The target is ribonuclease VapC from Actinomycetes.

Target sequence: MPGSLIYLDSSVALRTLLDVPERERLRAWIDRTPHVLSSRLLRTEVIRVLRREGRSPAEAAPLLDRVGLLEIGQETFTVAESIERHVRTLGALHLASALLIGEPVTVATHDTAMAEVARHLGLAVIDPVVGDT

Starting minibinder sequence: MKEELLLFERALRRIYRRILTNLKKQGREKNAKKLKKVLDEGIKEMEEDFKKGKFKTYEELLNFVIEIVQAFFKVYND

Predicted structure:
């Protein structure tokens, strides 16, 4: 099955932009990953963090140009409301977005609570932060 | 409210398809049949209740959809 879909959350996405030791490794991972998706929420999350750090929103472009951003609709909110396991609201919206793709997708997250809930919902999970490199 | 009904039917089918794929990969044929039954009966009842005017508010439609999605997760985790 060539070209697995990756759904990227902010815990991994932000580590491609901030001054963290894994930044360059994660950038390389994104660059070699053929199909990366997320929610329109990701853009908002990333831009707000850049502003808080006193950095230009333009710095998000190398990341955001690689990521297909899915729109949020009434179905996204409703599916997020259906998630009974405890997870933060933005996490629930990301998981709802991933479910609504309807295709096999792997959630890439460094948030262990999100990972646990994703598995409970039938989503495959990886944590690229703790990978080989 | 007809547009919302159609929107949610499409959403339910997408989630169904996502969960079904996992059940099939795991060889869980009984749960796959249960999942299909939840979808088919849920959509049928939702359409019948809509035609009968039973959804007096948008909130009632939302709650109906939420119950179907929660039933999908229950089947997957059973």
């Amino acid at each position: 099955m060539p070209g697995s879909l990756i759904y990227l959350d902010s815990s991994v996405a932000l580590r491609t932009l901030l001054d963290v030791p894994e930044r360059e490794r994660l950038r390389a991972w994104i660059d070699r990953t053929p199909h990366v998706l997320s929610s329109r929420l990701l853009r908002t999350e990333v831009i707000r963090v850049l502003r808080r750090e006193g950095r230009s929103p333009a710095e998000a472009a190398p990341l955001l140009d690689r990521v297909g951003l899915l729109e949020i609709g009434q179905e996204t909110f409703t599916v997020a409301e259906s998630i009974e396991r405890h997870v933060r609201t933005l996490g629930a919206l990301h998981l709802a977005s991933a479910l609504l793709i309807g295709e096999p997708v792997t959630v890439a997250t460094h948030d262990t609570a999100m990972a646990e809930v994703a598995r409970h919902l039938g989503l495959a999970v990886i944590d690229p932060v703790v990978g080989d490199t | 409210m007809k547009e919302e009904l159609l929107l949610f039917e499409r959403a339910l089918r997408r989630i169904y398809r996502r969960i079904l794929t996992n059940l099939k990969k795991q060889g869980r044929e009984k749960n796959a049949k249960k999942l299909k039954k939840v979808l088919d009966e849920g959509i049928k009842e939702m359409e019948e209740d809509f035609k009968k005017g039973k959804f007096k508010t948008y909130e009632e439609l939302l709650n109906f959809v939420i119950e179907i999605v929660q039933a999908f997760f229950k089947v997957y985790n059973d």

All structures and binding outcomes here are computed predictions, not measurements.

## Step 1: R14T+N22L

In the starting design, the first baseline, binder Arg14 on helix 1 grazes target Leu99, Leu100 and Gly102, while binder Asn22 hydrogen-bonds to the target's Gly122 backbone. Relative to the baseline, R14T+N22L makes the predicted interaction far weaker. No reliable pose emerges. Leucine cannot supply that hydrogen bond, though either edit could be responsible.

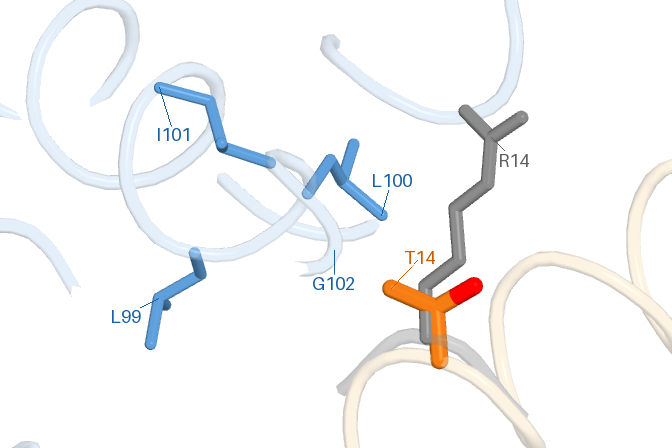
R14T, with the old side chain gray, the new one orange and target Leu99 to Gly102 blue. Throughout, dashed lines are the polar contacts of just the one model drawn; the description keeps to bonds found in a majority of the models.

## Step 2: A11W

Binder Ala11, on helix 1, rests against target Glu75. When A11W is applied, binding is expected to weaken sharply. The binder's placement becomes uncertain, perhaps because tryptophan is too large for the gap between the helices.

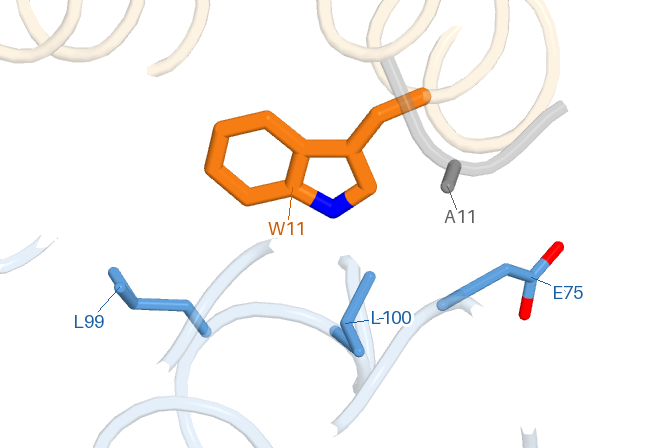
A11W beside target Glu75, Leu99 and Leu100.

## Step 3: I15W+I66N

Binder Ile15, on helix 1, meets target Val79 and Leu100; binder Ile66, on helix 3, meets target Thr78 and Ser82. The I15W+I66N variant is predicted to bind far worse. It has no dependable pose, so crowding at 15 and lost hydrophobic packing at 66 remain only possibilities.

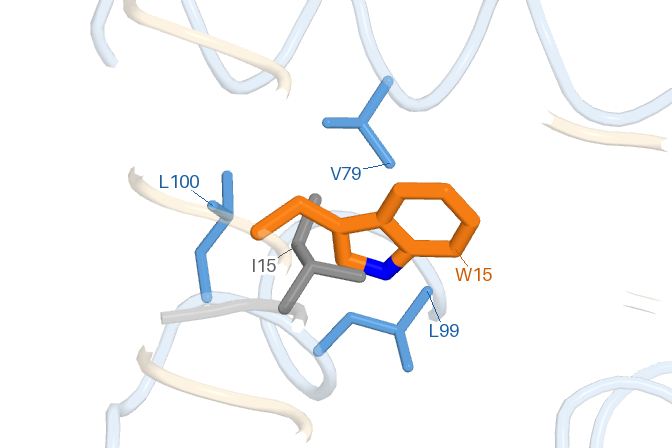
I15W beside target Val79, Leu99 and Leu100.

## Step 4: L7F

Binder Leu7, early in helix 1, lies against target Glu75. According to the structural model, L7F greatly decreases binding. No clear docking arrangement results; a rigid ring may fit poorly where leucine sits.

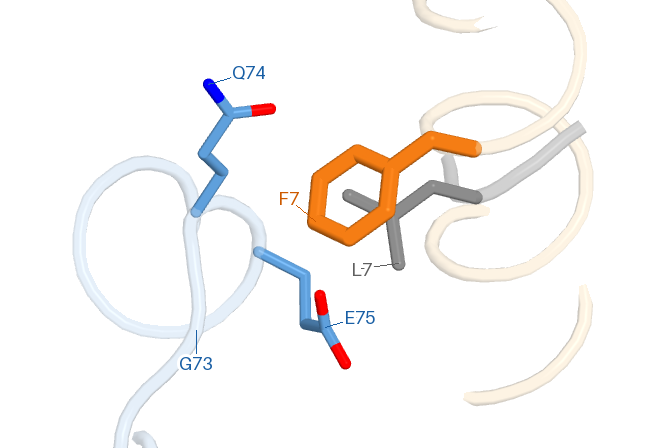
L7F near target Gly73, Gln74 and Glu75.

## Step 5: N22F

This edit replaces only binder Asn22, the hydrogen-bond partner of target Gly122. Under N22F, predicted binding is far worse. The pose is unresolved, but both hydrophobic replacements tried here remove the amide, suggesting that this target loop favors a polar partner.

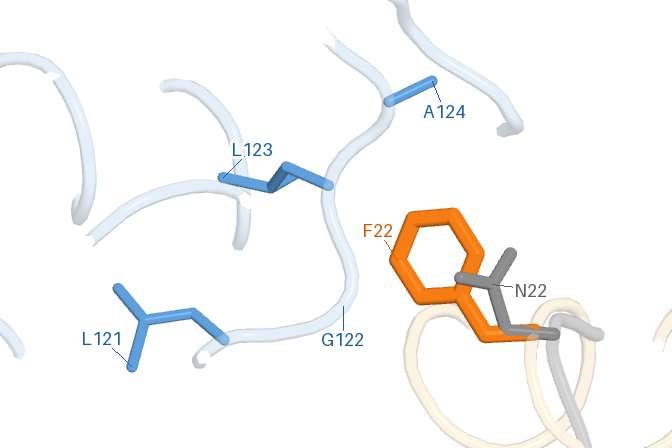
N22F laid onto the baseline pose, with target Leu121 to Ala124.

## Step 6: R18G+F73W

Binder Arg18, on helix 1, brushes target Leu99 and the loops around Pro104 and Leu123. Binder Phe73, on helix 3, presses against target Leu99 and Leu121. Relative to the baseline, R18G+F73W makes the modelled interaction far weaker. There is no trustworthy pose to inspect. Glycine may destabilize the helix, or tryptophan may overfill the leucine patch.

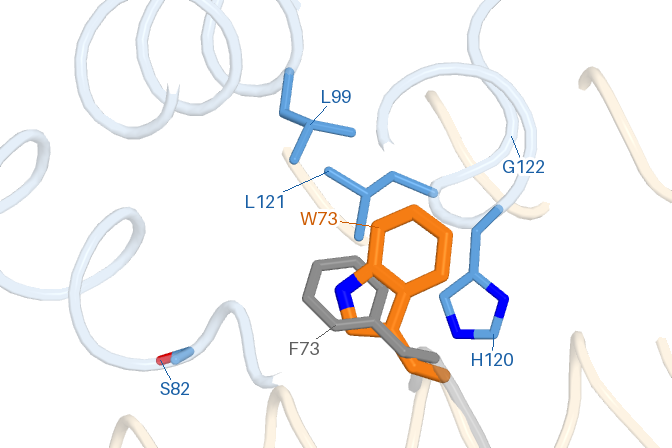
F73W laid onto the baseline pose, near target Ser82, Leu99 and Leu121.

## Step 7: R14V+Q70N

Binder Arg14 skims the target around Leu100, while binder Gln70, on helix 3, contacts target Ser82 and Glu84. With R14V+Q70N applied, binding is expected to weaken greatly. The binder cannot be placed reliably. Valine's low helix propensity or asparagine's shorter reach could contribute.

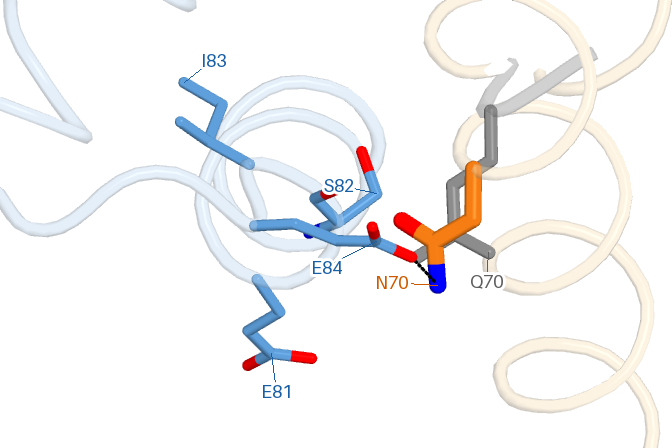
Q70N beside target Glu81 to Glu84.

## Step 8: A11M

Binder Ala11, against target Glu75, becomes a long, flexible methionine. The A11M variant is predicted to bind worse, so the starting design remains the baseline.

Met11 reaches target Glu75, Thr78 and Val79, but binder Phe8 loses target Glu75, and binder Val65 and Ile66 lose target Thr78. Together with A11W, this suggests that bulk here displaces neighboring side chains from the target.

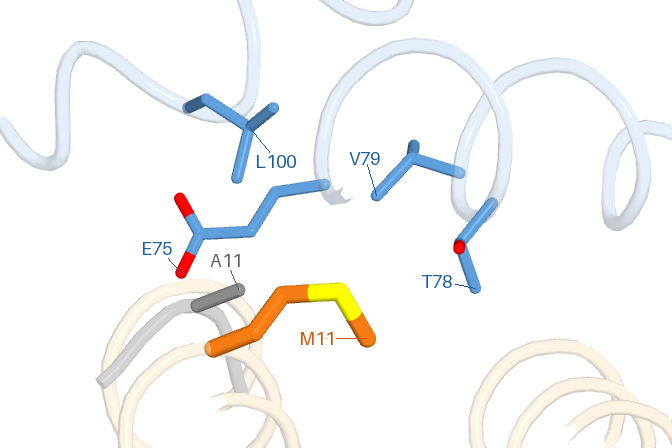
A11M among target Glu75, Thr78, Val79 and Leu100.

## Step 9: T21S+L62K

Binder Thr21, on helix 1, has marginal contact with target Pro104, as does binder Leu62, on helix 3, with target Thr78. According to the structural model, T21S+L62K greatly increases binding, and both edits enter the baseline.

Ser21 still only grazes the proline, whereas Lys62 forms a salt bridge with target Glu81. That charge pairing is the likelier explanation, although neither edit is tested alone.

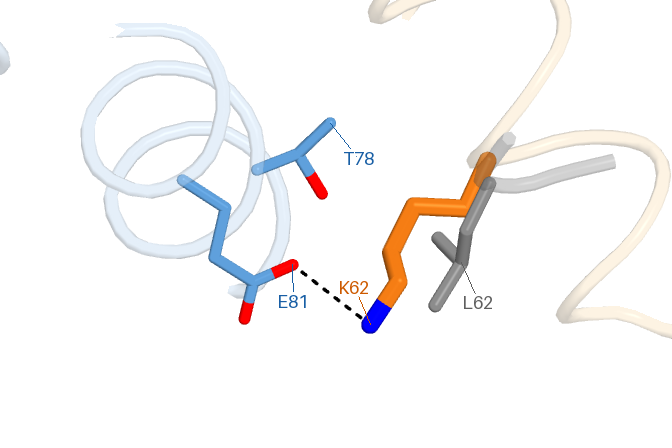
L62K near target Thr78 and Glu81.

## Step 10: R18Y+S21L

Binder Arg18 now lies against target Leu99, Pro104 and Leu123, with binder Ser21 just reaching the same proline. Under R18Y+S21L, predicted binding is about the same, and the baseline stays.

Tyr18 contacts target Leu99 and hydrogen-bonds to the backbone of target Leu121, Gly122 and Leu123, while Leu21 settles onto target Pro104. Losses elsewhere may offset these gains: binder Arg14, Ile15 and Tyr76 leave target Gly102, Leu99 and His120, respectively.

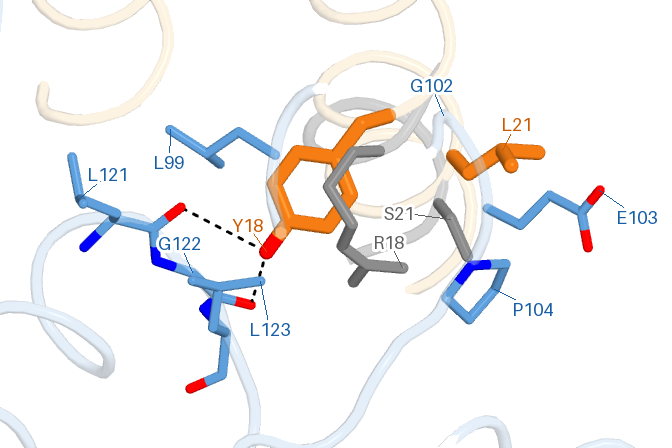
R18Y+S21L with target Leu99, Pro104 and Leu121 to Leu123.

## Step 11: I15V+K62S

Binder Ile15 touches target Val79, Leu99 and Leu100, and binder Lys62 pairs with target Glu81. Relative to the baseline, I15V+K62S makes the predicted interaction stronger. Both edits are carried forward.

Val15 retains target Val79 and Leu99, Ser62 trades the salt bridge for a hydrogen bond to target Thr78, and binder Phe73 gains target Ser82. Smaller side chains may let the helices seat better. The edits cannot be credited separately, but the salt bridge appears dispensable in this combination.

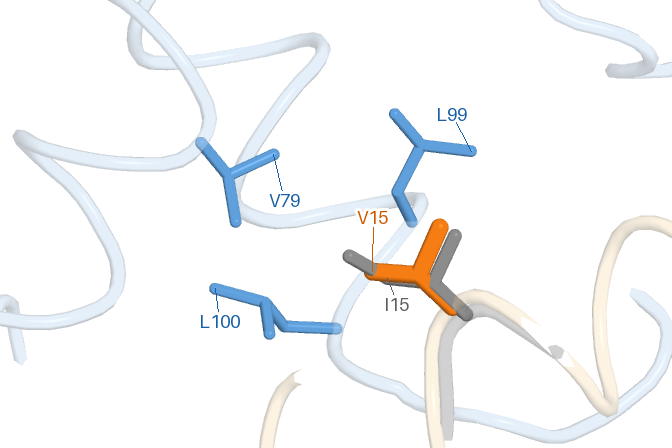
I15V beside target Val79, Leu99 and Leu100.

## Step 12: L7F

Binder Leu7 still contacts target Glu75 in the updated baseline. When L7F is applied here, binding is expected to weaken sharply. Phe7 holds no stable target contact. The same result in two backgrounds suggests that the ring itself suits this position poorly.

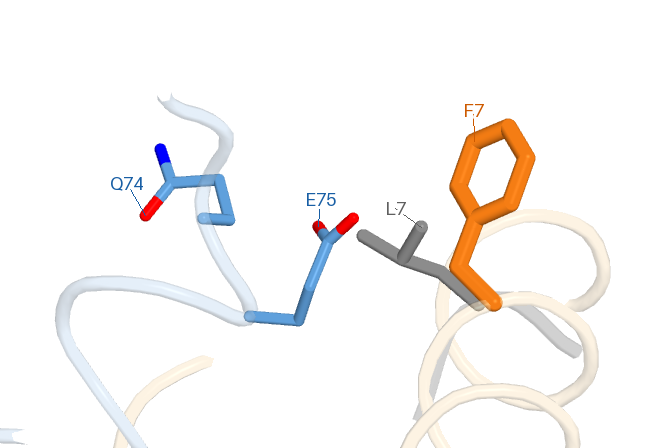
L7F near target Gln74 and Glu75.

## Step 13: R14H+I66Y

Binder Arg14 rests on target Leu100 and Gly102, and binder Ile66 spans target Thr78, Glu81 and Ser82. The R14H+I66Y variant is predicted to bind far worse.

His14 keeps its partners and adds a hydrogen bond to the target's Leu100 backbone. However, binder Tyr66 and Phe8 lose target Thr78, and binder Val15 and Tyr76 lose target Leu99 and His120, respectively. New peripheral contacts with target Gln74 and Gly122 apparently cannot compensate for disturbed central packing, which either edit might cause.

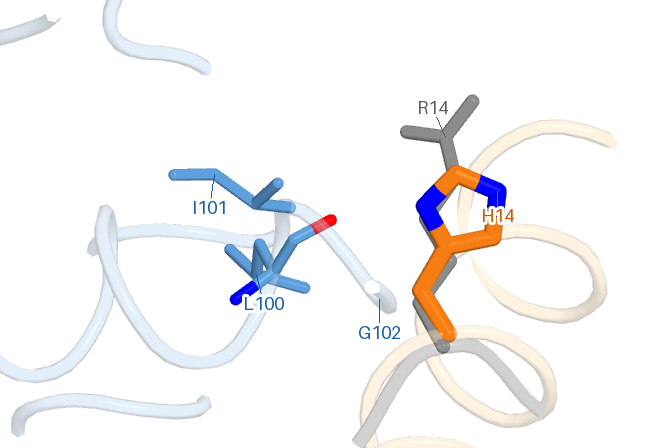
R14H beside target Leu100, Ile101 and Gly102.

## Step 14: E4T+F8K

Early in helix 1, binder Glu4 grazes target Gln74, and binder Phe8 covers target Glu75 and Thr78. According to the structural model, E4T+F8K greatly decreases binding.

Thr4 has no lasting contact. Lys8 hydrogen-bonds to target Thr78, and binder Arg18 to the target's Gly122 backbone, but binder Leu7, Arg18 and Tyr58 lose target Glu75, Leu99 and Gln74, respectively. Removing the aromatic ring plausibly loosens the packing, though E4T may contribute.

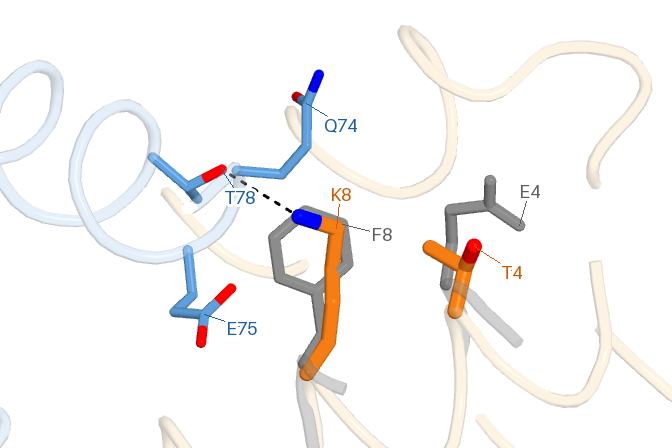
E4T+F8K with target Gln74, Glu75 and Thr78.

## Step 15: E4D+I66M

Binder Glu4 lightly touches target Gln74, while binder Ile66 sits against target Thr78, Glu81 and Ser82. Under E4D+I66M, predicted binding is worse.

Asp4 remains peripheral. Met66 loses target Thr78, as tyrosine does, and binder Gln70 loses its hydrogen bond to the target's Ser82 backbone. Isoleucine's branched shape may fit this helix better, although no step isolates position 66.

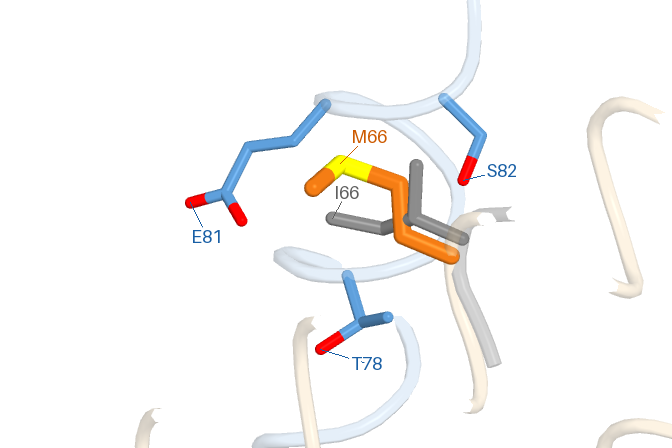
I66M beside target Thr78, Glu81 and Ser82.

## Step 16: R18Q

Binder Arg18 lies across target Leu99, Pro104 and Leu123. Relative to the baseline, R18Q makes the predicted interaction stronger, and the edit is kept.

Gln18 preserves those contacts, adds target Val105, and hydrogen-bonds to the backbone of target Glu103 and Val105. Binder Ser21 closes onto target Pro104, while binder Tyr58 and Tyr76 release target Gln74 and His120, respectively. An amide can both donate and accept hydrogen bonds, which probably suits this loop's backbone.

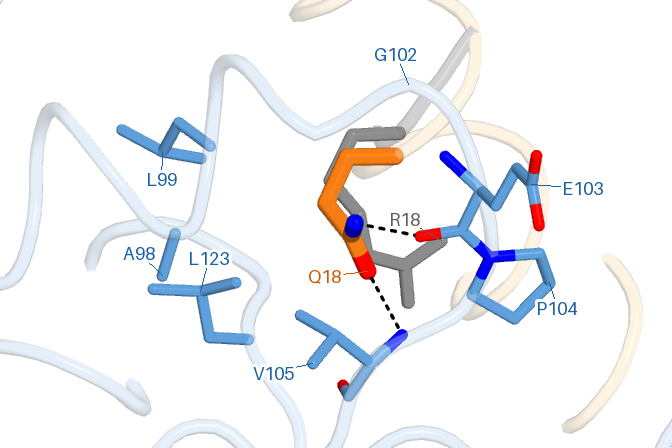
R18Q among target Leu99, Glu103, Pro104, Val105 and Leu123.

## Step 17: Y58V

Binder Tyr58, on helix 3, only skims target Gln74 and Thr78. When Y58V is applied, binding is expected to stay about the same, and the edit is not kept.

Val58 grazes target Gln74, which binder Phe8 now also contacts, while binder Gln18 loses packing against target Pro104 and Val105. Position 58 probably contributes little directly.

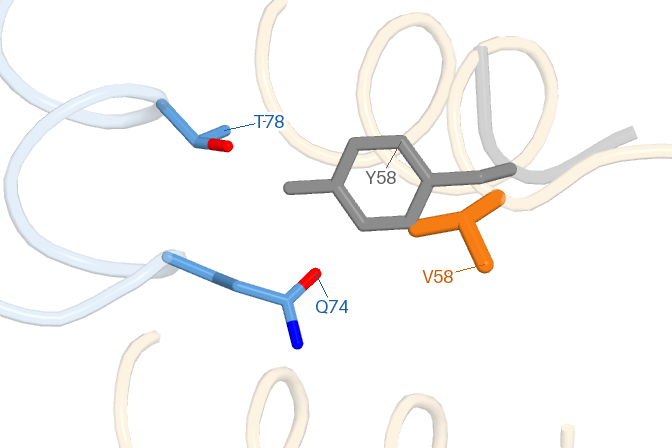
Y58V near target Gln74 and Thr78.

## The final design

The best design comes from step 16 and is predicted to bind far better than the start. It carries I15V+R18Q+T21S+L62S, and its interface is modelled with confidence.

Final sequence: MKEELLLFERALRRVYRQILSNLKKQGREKNAKKLKKVLDEGIKEMEEDFKKGKFKTYEELSNFVIEIVQAFFKVYND

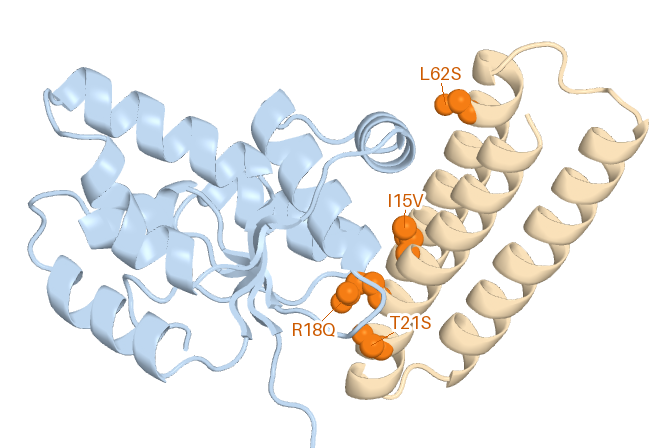
The final complex, with the target pale blue, the binder pale orange and side chains that differ from the start as orange spheres.

## What this target wants

Against the target helix from Gln74 to Ser82, the predictions favor closely fitted hydrophobic binder residues: Leu7, Phe8, a small Ala11 and a branched Ile66. Binder Val15 and Phe73 cover the patch around target Leu99. Binder Val65, Val69, Tyr76 and Asn77 also contact the target, but alternatives are untested.

At the target's loops, the predictions favor amides that bond to backbone, namely binder Gln18 and Asn22. Binder Arg14, Ser62 and Gln70 are reasonable to retain, though only positions 7, 11, 18 and 22 have preferences supported by single edits.

The predictions disfavor phenylalanine at binder position 7, bulk at 11 and hydrophobic residues at 22. They also argue against gaining new contacts at the cost of existing packing on target Thr78.